# Designing a minibinder against a DUF4952 protein

The target was a DUF4952 domain-containing protein from Burkholderiaceae. Its site comprised a stretch of strands, neighboring loops and the N-terminus.

Target sequence: MKWLVNAMLSCCLAVVSAGTTSHAGETSNVHAKTVQRQPSLACGNHCDERPEPPLSCGDYLKQIGRQHWKLTFLKCKPVMMDAPKIPGFEAIYRVDGSHLDEVDTWLTTWADWKRLRFSCCQWDAPEGFYRDKSGSEYIINMGADAYVNGHMIDQRKDFAKLPFAILTVTHYLYSP

Starting binder, 64 residues: MIVRILFSYYDADGDEHEYDVTGELTDDDGDTTARILSIKDEDGNDVTVDDDHEPVIIYQLRNA

Predicted complex (target, then binder):
């Protein structure tokens, strides 16, 4: 479940996932191995601006020195902010439910992160933010579906019953 | 009343899944109930969803 586009629970800006619904007119061709030349991405109002590094998809937590041993890096993919149209990249990680409280708390030690809250029918939080020492900016999101095997997991003490949570770290090439 | 939502989730492999859901809301004396009329994938094909997703979709339809 996309934590940022849940209509009921989303008081947060839906800054992620615009690229997964794009089938026409937009090019989401940017991969880690092709990003150096940034082909035909829509730039909206930013066509005269230099993009902000990192200019390629990758394991952003590793690159910025914010690794956690209970995070599994799954992939990085191109994304597009929907309004305004701003291309970027999204690094995706998995957290086992048994370590979710630890990771959730660890995020607060270095990012502007408010910790997960339950609101039917998911765990999520307002977008987190981090600016690294080089000035590059990252948007942090984490969430988990709370309805598991016919039960609503609505207490933090029961995080271990969640099969997993997804952590995303997003870098947009331009500022809105 | 007919409502439409985008229902989405990340699976355990980090793949994002999006569905276009059409539902019907019925108001029974201040109690809104929802039922799913169709669920379509990105290509417009009718699909079914995991049993754990249906209650979440119903909740989202009621609060769209």
């Amino acid at each position: 479940m996309k934590w940022l586009v849940n209509a009921m629970l989303s008081c947060c800006l839906a800054v992620v996932s615009a690229g997964t619904t794009s089938h026409a007119g937009e090019t989401s061709n940017v991969h880690a191995k092709t990003v150096q030349r940034q082909p035909s991405l829509a730039c909206g109002n930013h066509c005269d601006e230099r993009p902000e590094p990192p200019l390629s998809c990758g394991d952003y937590l590793k690159q910025i020195g914010r690794q956690h041993w209970k995070l599994t890096f799954l992939k990085c993919k191109p994304v597009m902010m929907d309004a305004p149209k701003i291309p970027g990249f999204e690094a995706i990680y998995r957290v086992d439910g048994s370590h979710l409280d630890e990771v959730d708390t660890w995020l607060t030690t270095w990012a502007d992160w408010k910790r997960l809250r339950f609101s039917c029918c998911q765990w999520d939080a307002p977008e987190g933010f981090y600016r690294d020492k080089s000035g590059s900016e990252y948007i942090i999101n984490m969430g988990a579906d709370a309805y598991v095997n016919g039960h609503m997991i609505d207490q933090r003490k029961d995080f271990a019953k969640l099969p997993f949570a997804i952590l995303t770290v997003t870098h947009y090439l331009y500022s809105p | 009343m007919i409502v439409r939502i985008l229902f989405s989730y990340y699976d355990a492999d980090g793949d994002e899944h999006e569905y276009d859901v059409t539902g019907e809301l019925t108001d029974d004396d201040g109690d809104t109930t929802a039922r799913i009329l169709s669920i379509k994938d990105e290509d417009g094909n009718d699909v079914t969803v995991d049993d754990d997703h249906e209650p979440v979709i119903i909740y989202q339809l009621r609060n769209a």

All structures and outcomes here came from computation, and none from experiment. Residues are the binder's unless marked as the target's.

Initially, the binder's first two strands and their connecting loop placed Y10 against target E90, I92 and I166, and A12 against target R94 and F164. D15 and E16 paired with target lysines. On the helix, D52 engaged target Y147 through G150, and Y59 lay against target C120 and C121.

## The helix and first strand

In this model, L to P at position 6 with Q to K at position 60 appeared to leave the binder better at binding the target. Position 6 made no lasting contact either way, while K60 newly grazed target C120 and Q122, too little to explain the gain. This variant became the baseline, the best design so far, on which new mutations were made and judged.

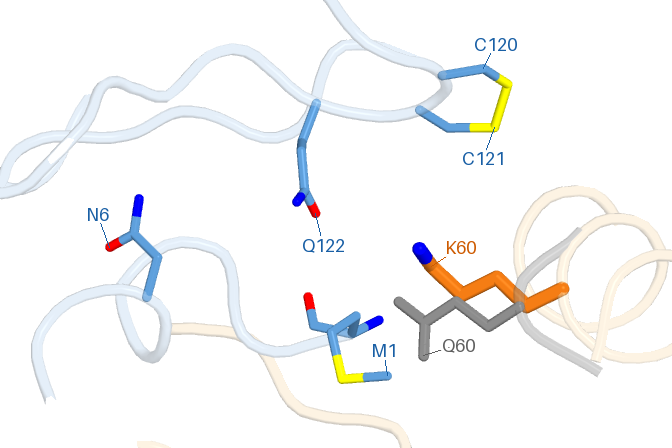
Q to K at position 60 near target C120 and Q122, with the old side chain gray, the new orange and target residues blue. In every panel, a dashed line is a polar contact in that particular model; only those that persist from model to model count as bonds in the text.

The predicted verdict on Y to R at position 10 with Y to M at position 59 was essentially unchanged binding, so the baseline stayed. R10 replaced a hydrogen bond to target E90 with a salt bridge, perhaps offset by repulsion from target K77. M59 kept target C121 and traded target C120 for Y147 and M152.

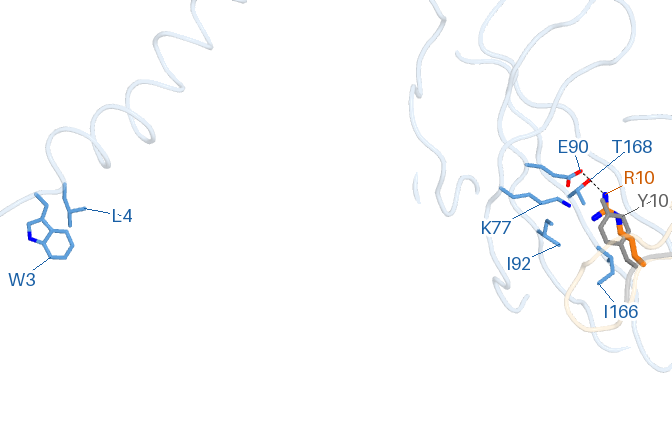
Y to R at position 10, with target K77, E90 and I166.

With P to G at position 6, F to V at position 7, Y to H at position 10 and K to R at position 60, predicted binding weakened sharply. The shorter H10 lost the bond to target E90. Although R60 hydrogen-bonded to target Q122, the binder shifted and D52 released target V148 through G150. Either loss may have mattered.

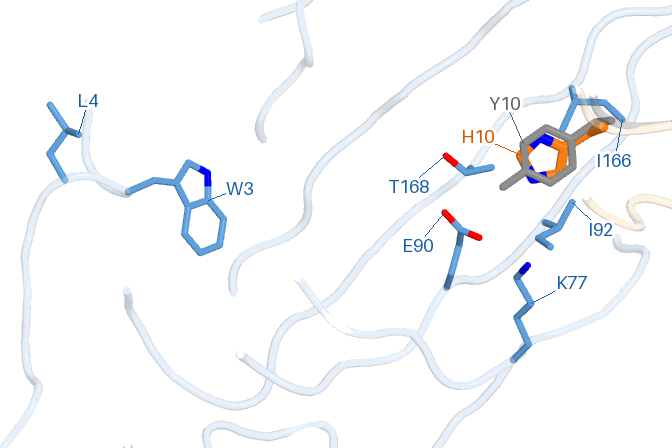
Y to H at position 10, with target E90 and I166.

Y to R at position 9, Y to P at position 10, D to W at position 52 and H to Y at position 53 were together computed to be strongly unfavorable. R9 gained a salt bridge to target D145, but P10 lost the hydrogen bond to target E90, and W52 those to the target's loop. Proline, lacking a backbone NH, may also have disturbed the strand.

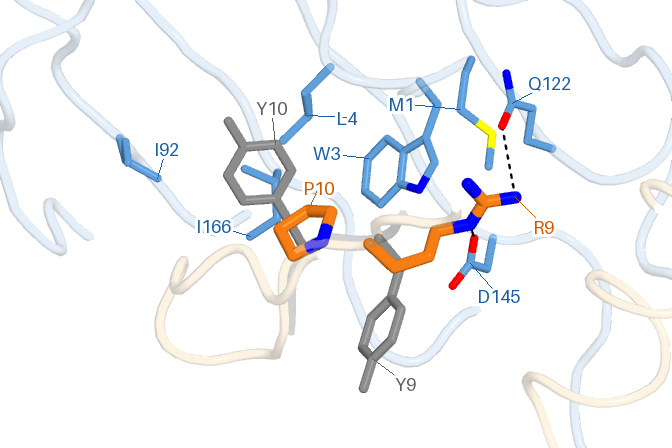
Y to P at position 10 and Y to R at position 9, with target W3, D145 and I166.

## Both strands and the target's cysteine loop

With Y to I at position 9, G to P at position 14, E to A at position 16 and E to F at position 18 in place, the modelled binder fell far below the baseline. It could not be placed reliably, leaving its contacts unknown. Previously, E16 had rested on target K2, while Y9 and G14 only brushed the target.

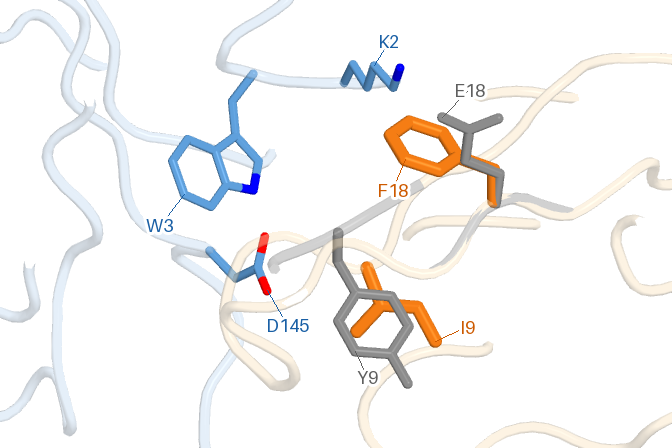
E to F at position 18 and Y to I at position 9, overlaid on the baseline pose near target K2, W3 and D145.

In this model, F to Y at position 7, H to V at position 53 and Y to H at position 59 left the binder worse at binding. V53 lost a faint contact with target D145, yet H59 stayed against target C120 and C121 and added a hydrogen bond to the former's backbone. The contacts offered no clear explanation.

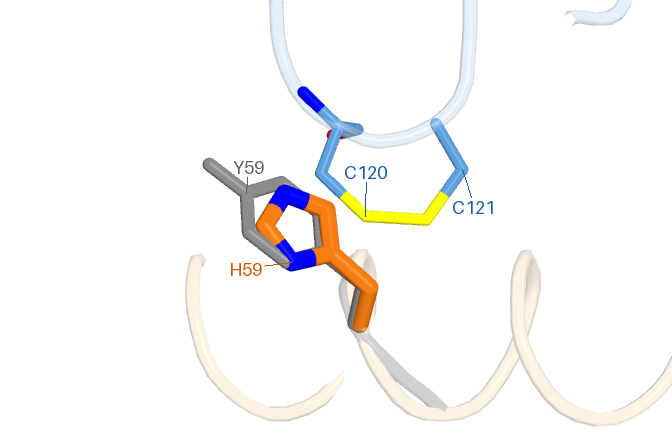
Y to H at position 59 beside target C120 and C121, with the old binder overlaid on the new pose.

The computed verdict on S to R at position 8, D to T at position 13 and Y to A at position 59 was reduced binding. R8 left target K2, and the small A59 scarcely reached target C121, while T13 changed little. Lost packing plausibly contributed, although Y10 gained some.

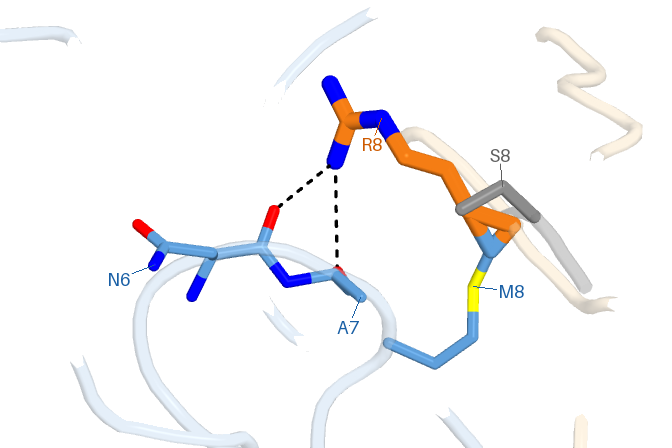
S to R at position 8 near target N6, A7 and M8, with the old binder overlaid on the new pose.

With D to A at position 11, D to Y at position 13 and E to K at position 16, predicted binding held about steady, and the baseline stood. Y13 settled against target L74 and K75, bonding to the former's backbone, and the shifted binder's S8 bonded to target Q122. These gains may have balanced K16 leaving target K2 and D52 losing much of its grip on the target's loop.

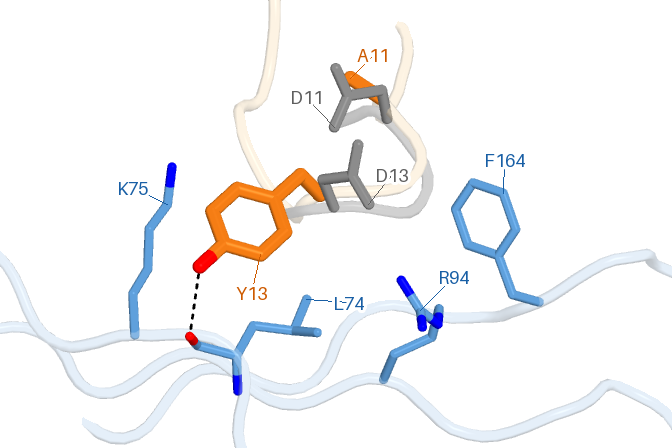
D to Y at position 13 and D to A at position 11, with target L74, K75 and F164.

Y to F at position 9, E to L at position 18 and H to L at position 53 were predicted to be highly unfavorable. No dependable binding arrangement emerged. Y9 had only skimmed target W3 and D145, H53 had grazed the latter, and E18 lacked a regular partner, so the old contacts explained little.

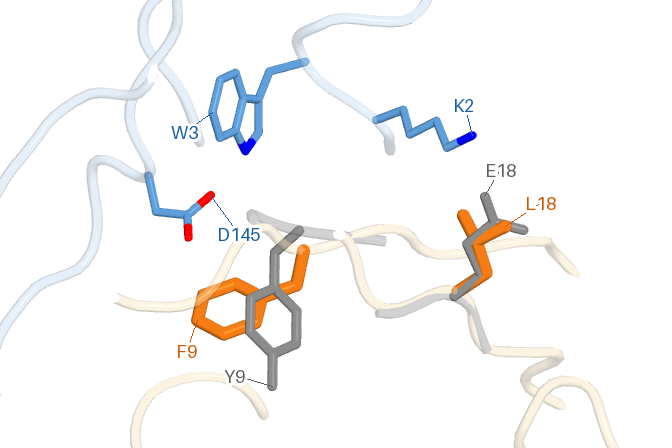
Y to F at position 9 and E to L at position 18, overlaid on the baseline pose near target K2, W3 and D145.

## Around the interface and along the helix

With F to Y at position 7, E to N at position 18, T to V at position 33 and D to P at position 46 in place, the binder was predicted to outbind the baseline. None of these positions touched the target consistently, before or after, so any benefit may have come through the binder's own fold. All four mutations were carried forward.

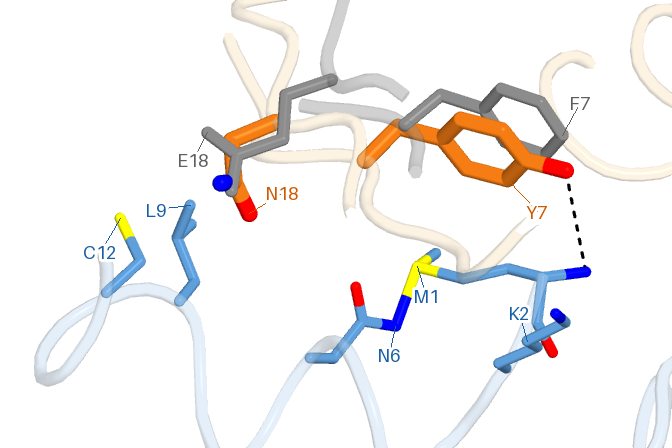
E to N at position 18 and F to Y at position 7, with target M1, K2 and N6.

In this model, Y to M at position 9, Y to N at position 10, G to D at position 14 and Y to D at position 59 left the binder far worse at binding. Its placement became uncertain. Y10 had covered target L4 and I166 while bonding to target E90, a reach that the short asparagine probably lacked.

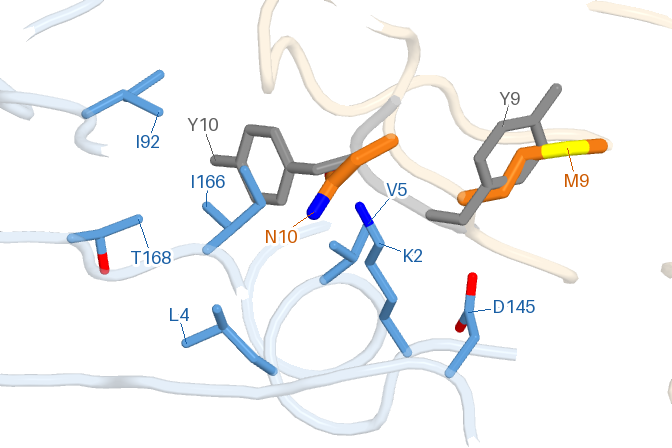
Y to N at position 10 and Y to M at position 9, overlaid on the baseline pose near target K2, L4 and I166.

The predicted verdict on P to L at position 55, V to S at position 56 and Y to D at position 59 was improved binding. L55 kept target Y147 and also reached target G150, while S56 kept that ring but lost target C121. D59 retained the cysteine contacts and added packing and a hydrogen bond with target Y147. Fuller engagement of this tyrosine may have helped, as may removing a helical proline. This became the baseline, showing that D59 was tolerated in different company.

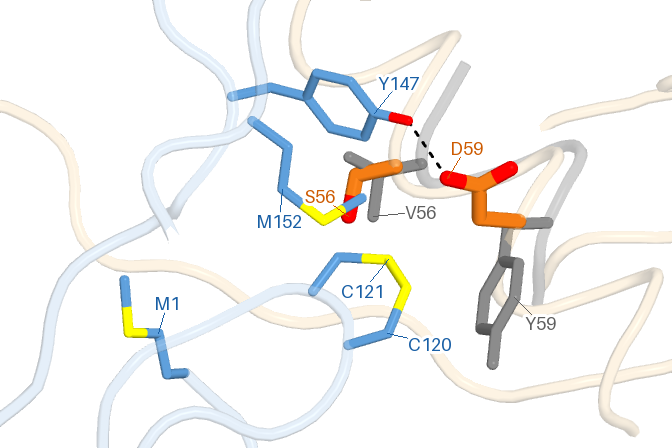
Y to D at position 59 and V to S at position 56, with target C120, C121 and Y147.

With S to Y at position 8, Y to H at position 9, G to I at position 14 and S to Y at position 56, predicted binding weakened greatly. S56 had rested on target Y147, and the others had made only glancing contacts. Added bulk may have caused crowding, but there was no trustworthy complex to inspect.

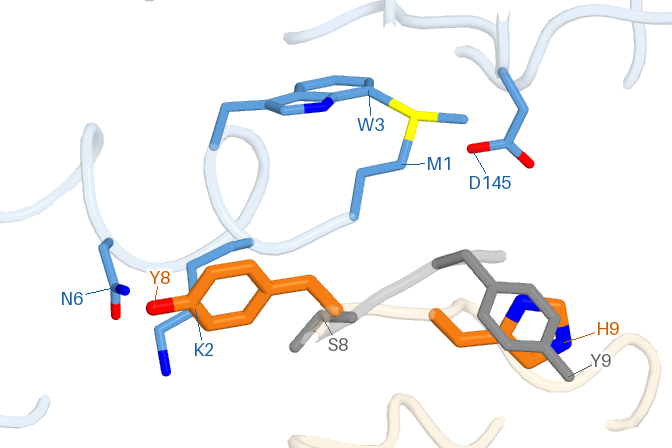
S to Y at position 8 and Y to H at position 9, overlaid on the baseline pose near target M1, K2 and D145.

## The binder's turn and the target's tyrosine loop

D to N at position 11 with D to S at position 52 was computed to be very unfavorable. N11 grazed target F164 and I166 as before. S52 bonded to target D145 instead of the backbone of target N149 and G150, and the shifted helix lost packing. This suggested that aspartate, a good partner for backbone NH groups, had positioned the helix.

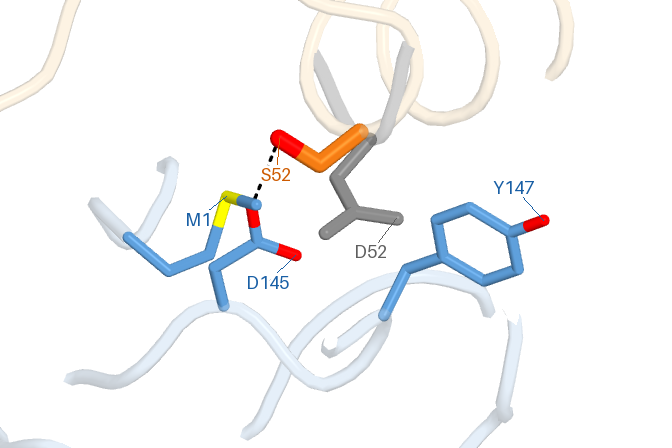
D to S at position 52 near target D145 and Y147, with the old binder overlaid on the new pose.

With S to Y at position 8, D to F at position 11, A to V at position 12 and D to W at position 52 in place, the binder was expected to underperform the baseline by far. Its position on the target was unresolved. Every side chain grew, including the one beside target R94 and F164, and tryptophan lacked the carboxylate suited to the target's loop.

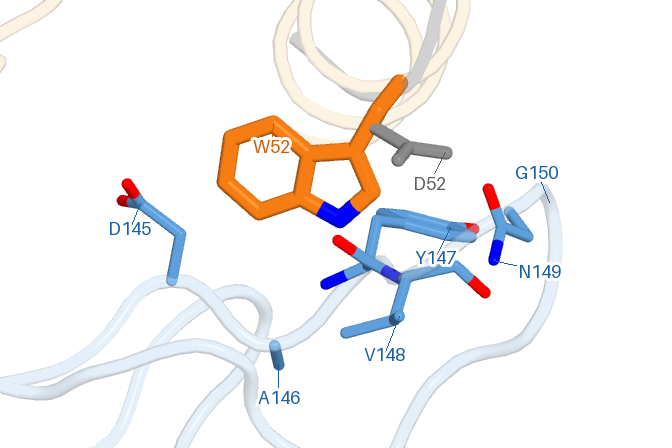
D to W at position 52, overlaid on the baseline pose near target Y147 through G150.

In this model, D to E at position 13 with P to D at position 46 left binding about the same, and neither was kept. E13 preserved the charge and light contacts with target L74, K75 and R94, while position 46 remained off the interface.

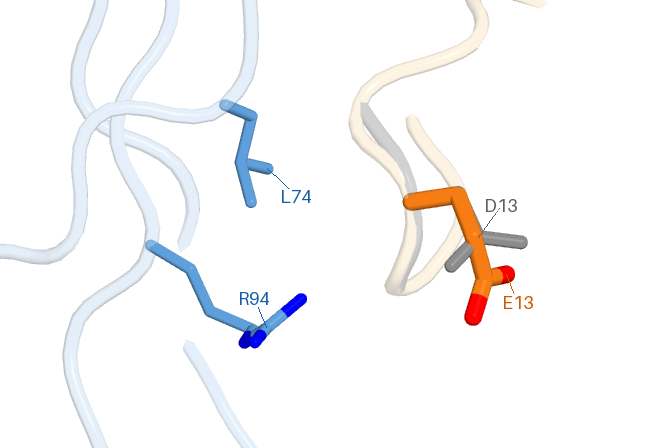
D to E at position 13, with target L74 and R94.

The modelled verdict on D to E at position 11, A to L at position 12, E to A at position 16 and D to P at position 52 was greatly reduced binding. L12 added packing against target R94, but A16 lost a salt bridge to target K77, and P52 made no hydrogen bonds to the target's loop. The binder moved, and D59 lost its bond to target Y147.

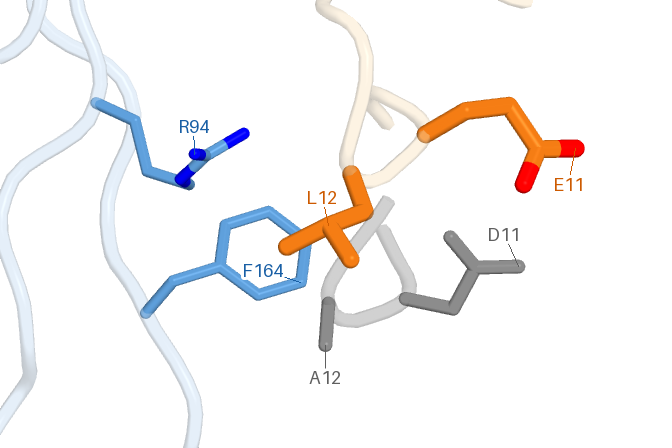
A to L at position 12 and D to E at position 11, with target R94 and F164.

With Y to R at position 9, D to I at position 11, H to I at position 53 and D to M at position 59, predicted binding fell steeply. R9 again paired with target D145, but M59 gave up the hydrogen bond to target Y147. In the altered pose, Y10 no longer bonded to target E90, nor E16 to target K77, losses that probably outweighed the new bridge.

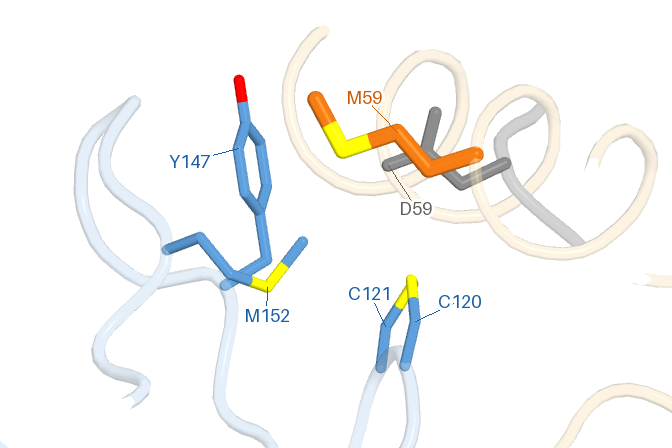
D to M at position 59, with target Y147 and M152.

P to W at position 6 with D to T at position 52 was predicted to be strongly unfavorable. W6 merely brushed target V5. T52 bonded to the backbone of target Y147 rather than that of target N149 and G150, and the binder shifted, costing L55 and D59 contacts. Like serine, threonine seemed unable to hold the helix as aspartate had.

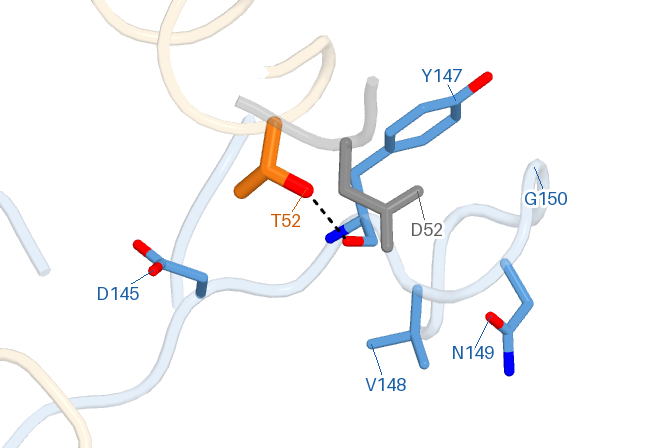
D to T at position 52, with target Y147, N149 and G150.

## What the target wants from a binder

The best design combined P6, Y7, N18, V33, P46, L55, S56, D59 and K60. It was predicted to bind far better than the start, with a confidently modelled interface.

Its sequence: MIVRIPYSYYDADGDEHNYDVTGELTDDDGDTVARILSIKDEDGNPVTVDDDHELSIIDKLRNA

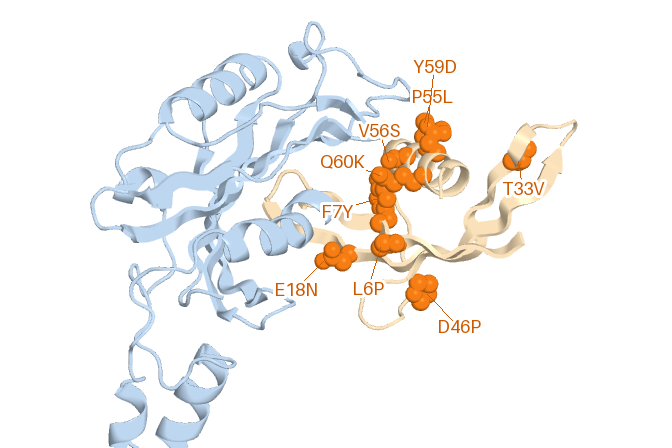
The final complex, with the target pale blue, the binder pale orange and side chains changed from the start as orange spheres.

On the helix, the predictions favored aspartate at position 52, hydrogen-bonded to the backbone of target N149 and G150. They also favored a hydrophobic L55, a small S56 and a hydrogen-bonding D59 together around target Y147. Position 10 suited a long side chain with a polar tip, spanning target I166 and E90. The backbone of A12 held target R94, and the acidic D15 and E16 met target K75 and K77, although E16 was replaceable in one combination.

The predictions argued against replacing D52, Y9 or G14, or putting a short side chain at position 10. Every such variant fared far worse, even though Y9 and G14 made little contact. Because mutations always came in groups, these preferences remain inferences.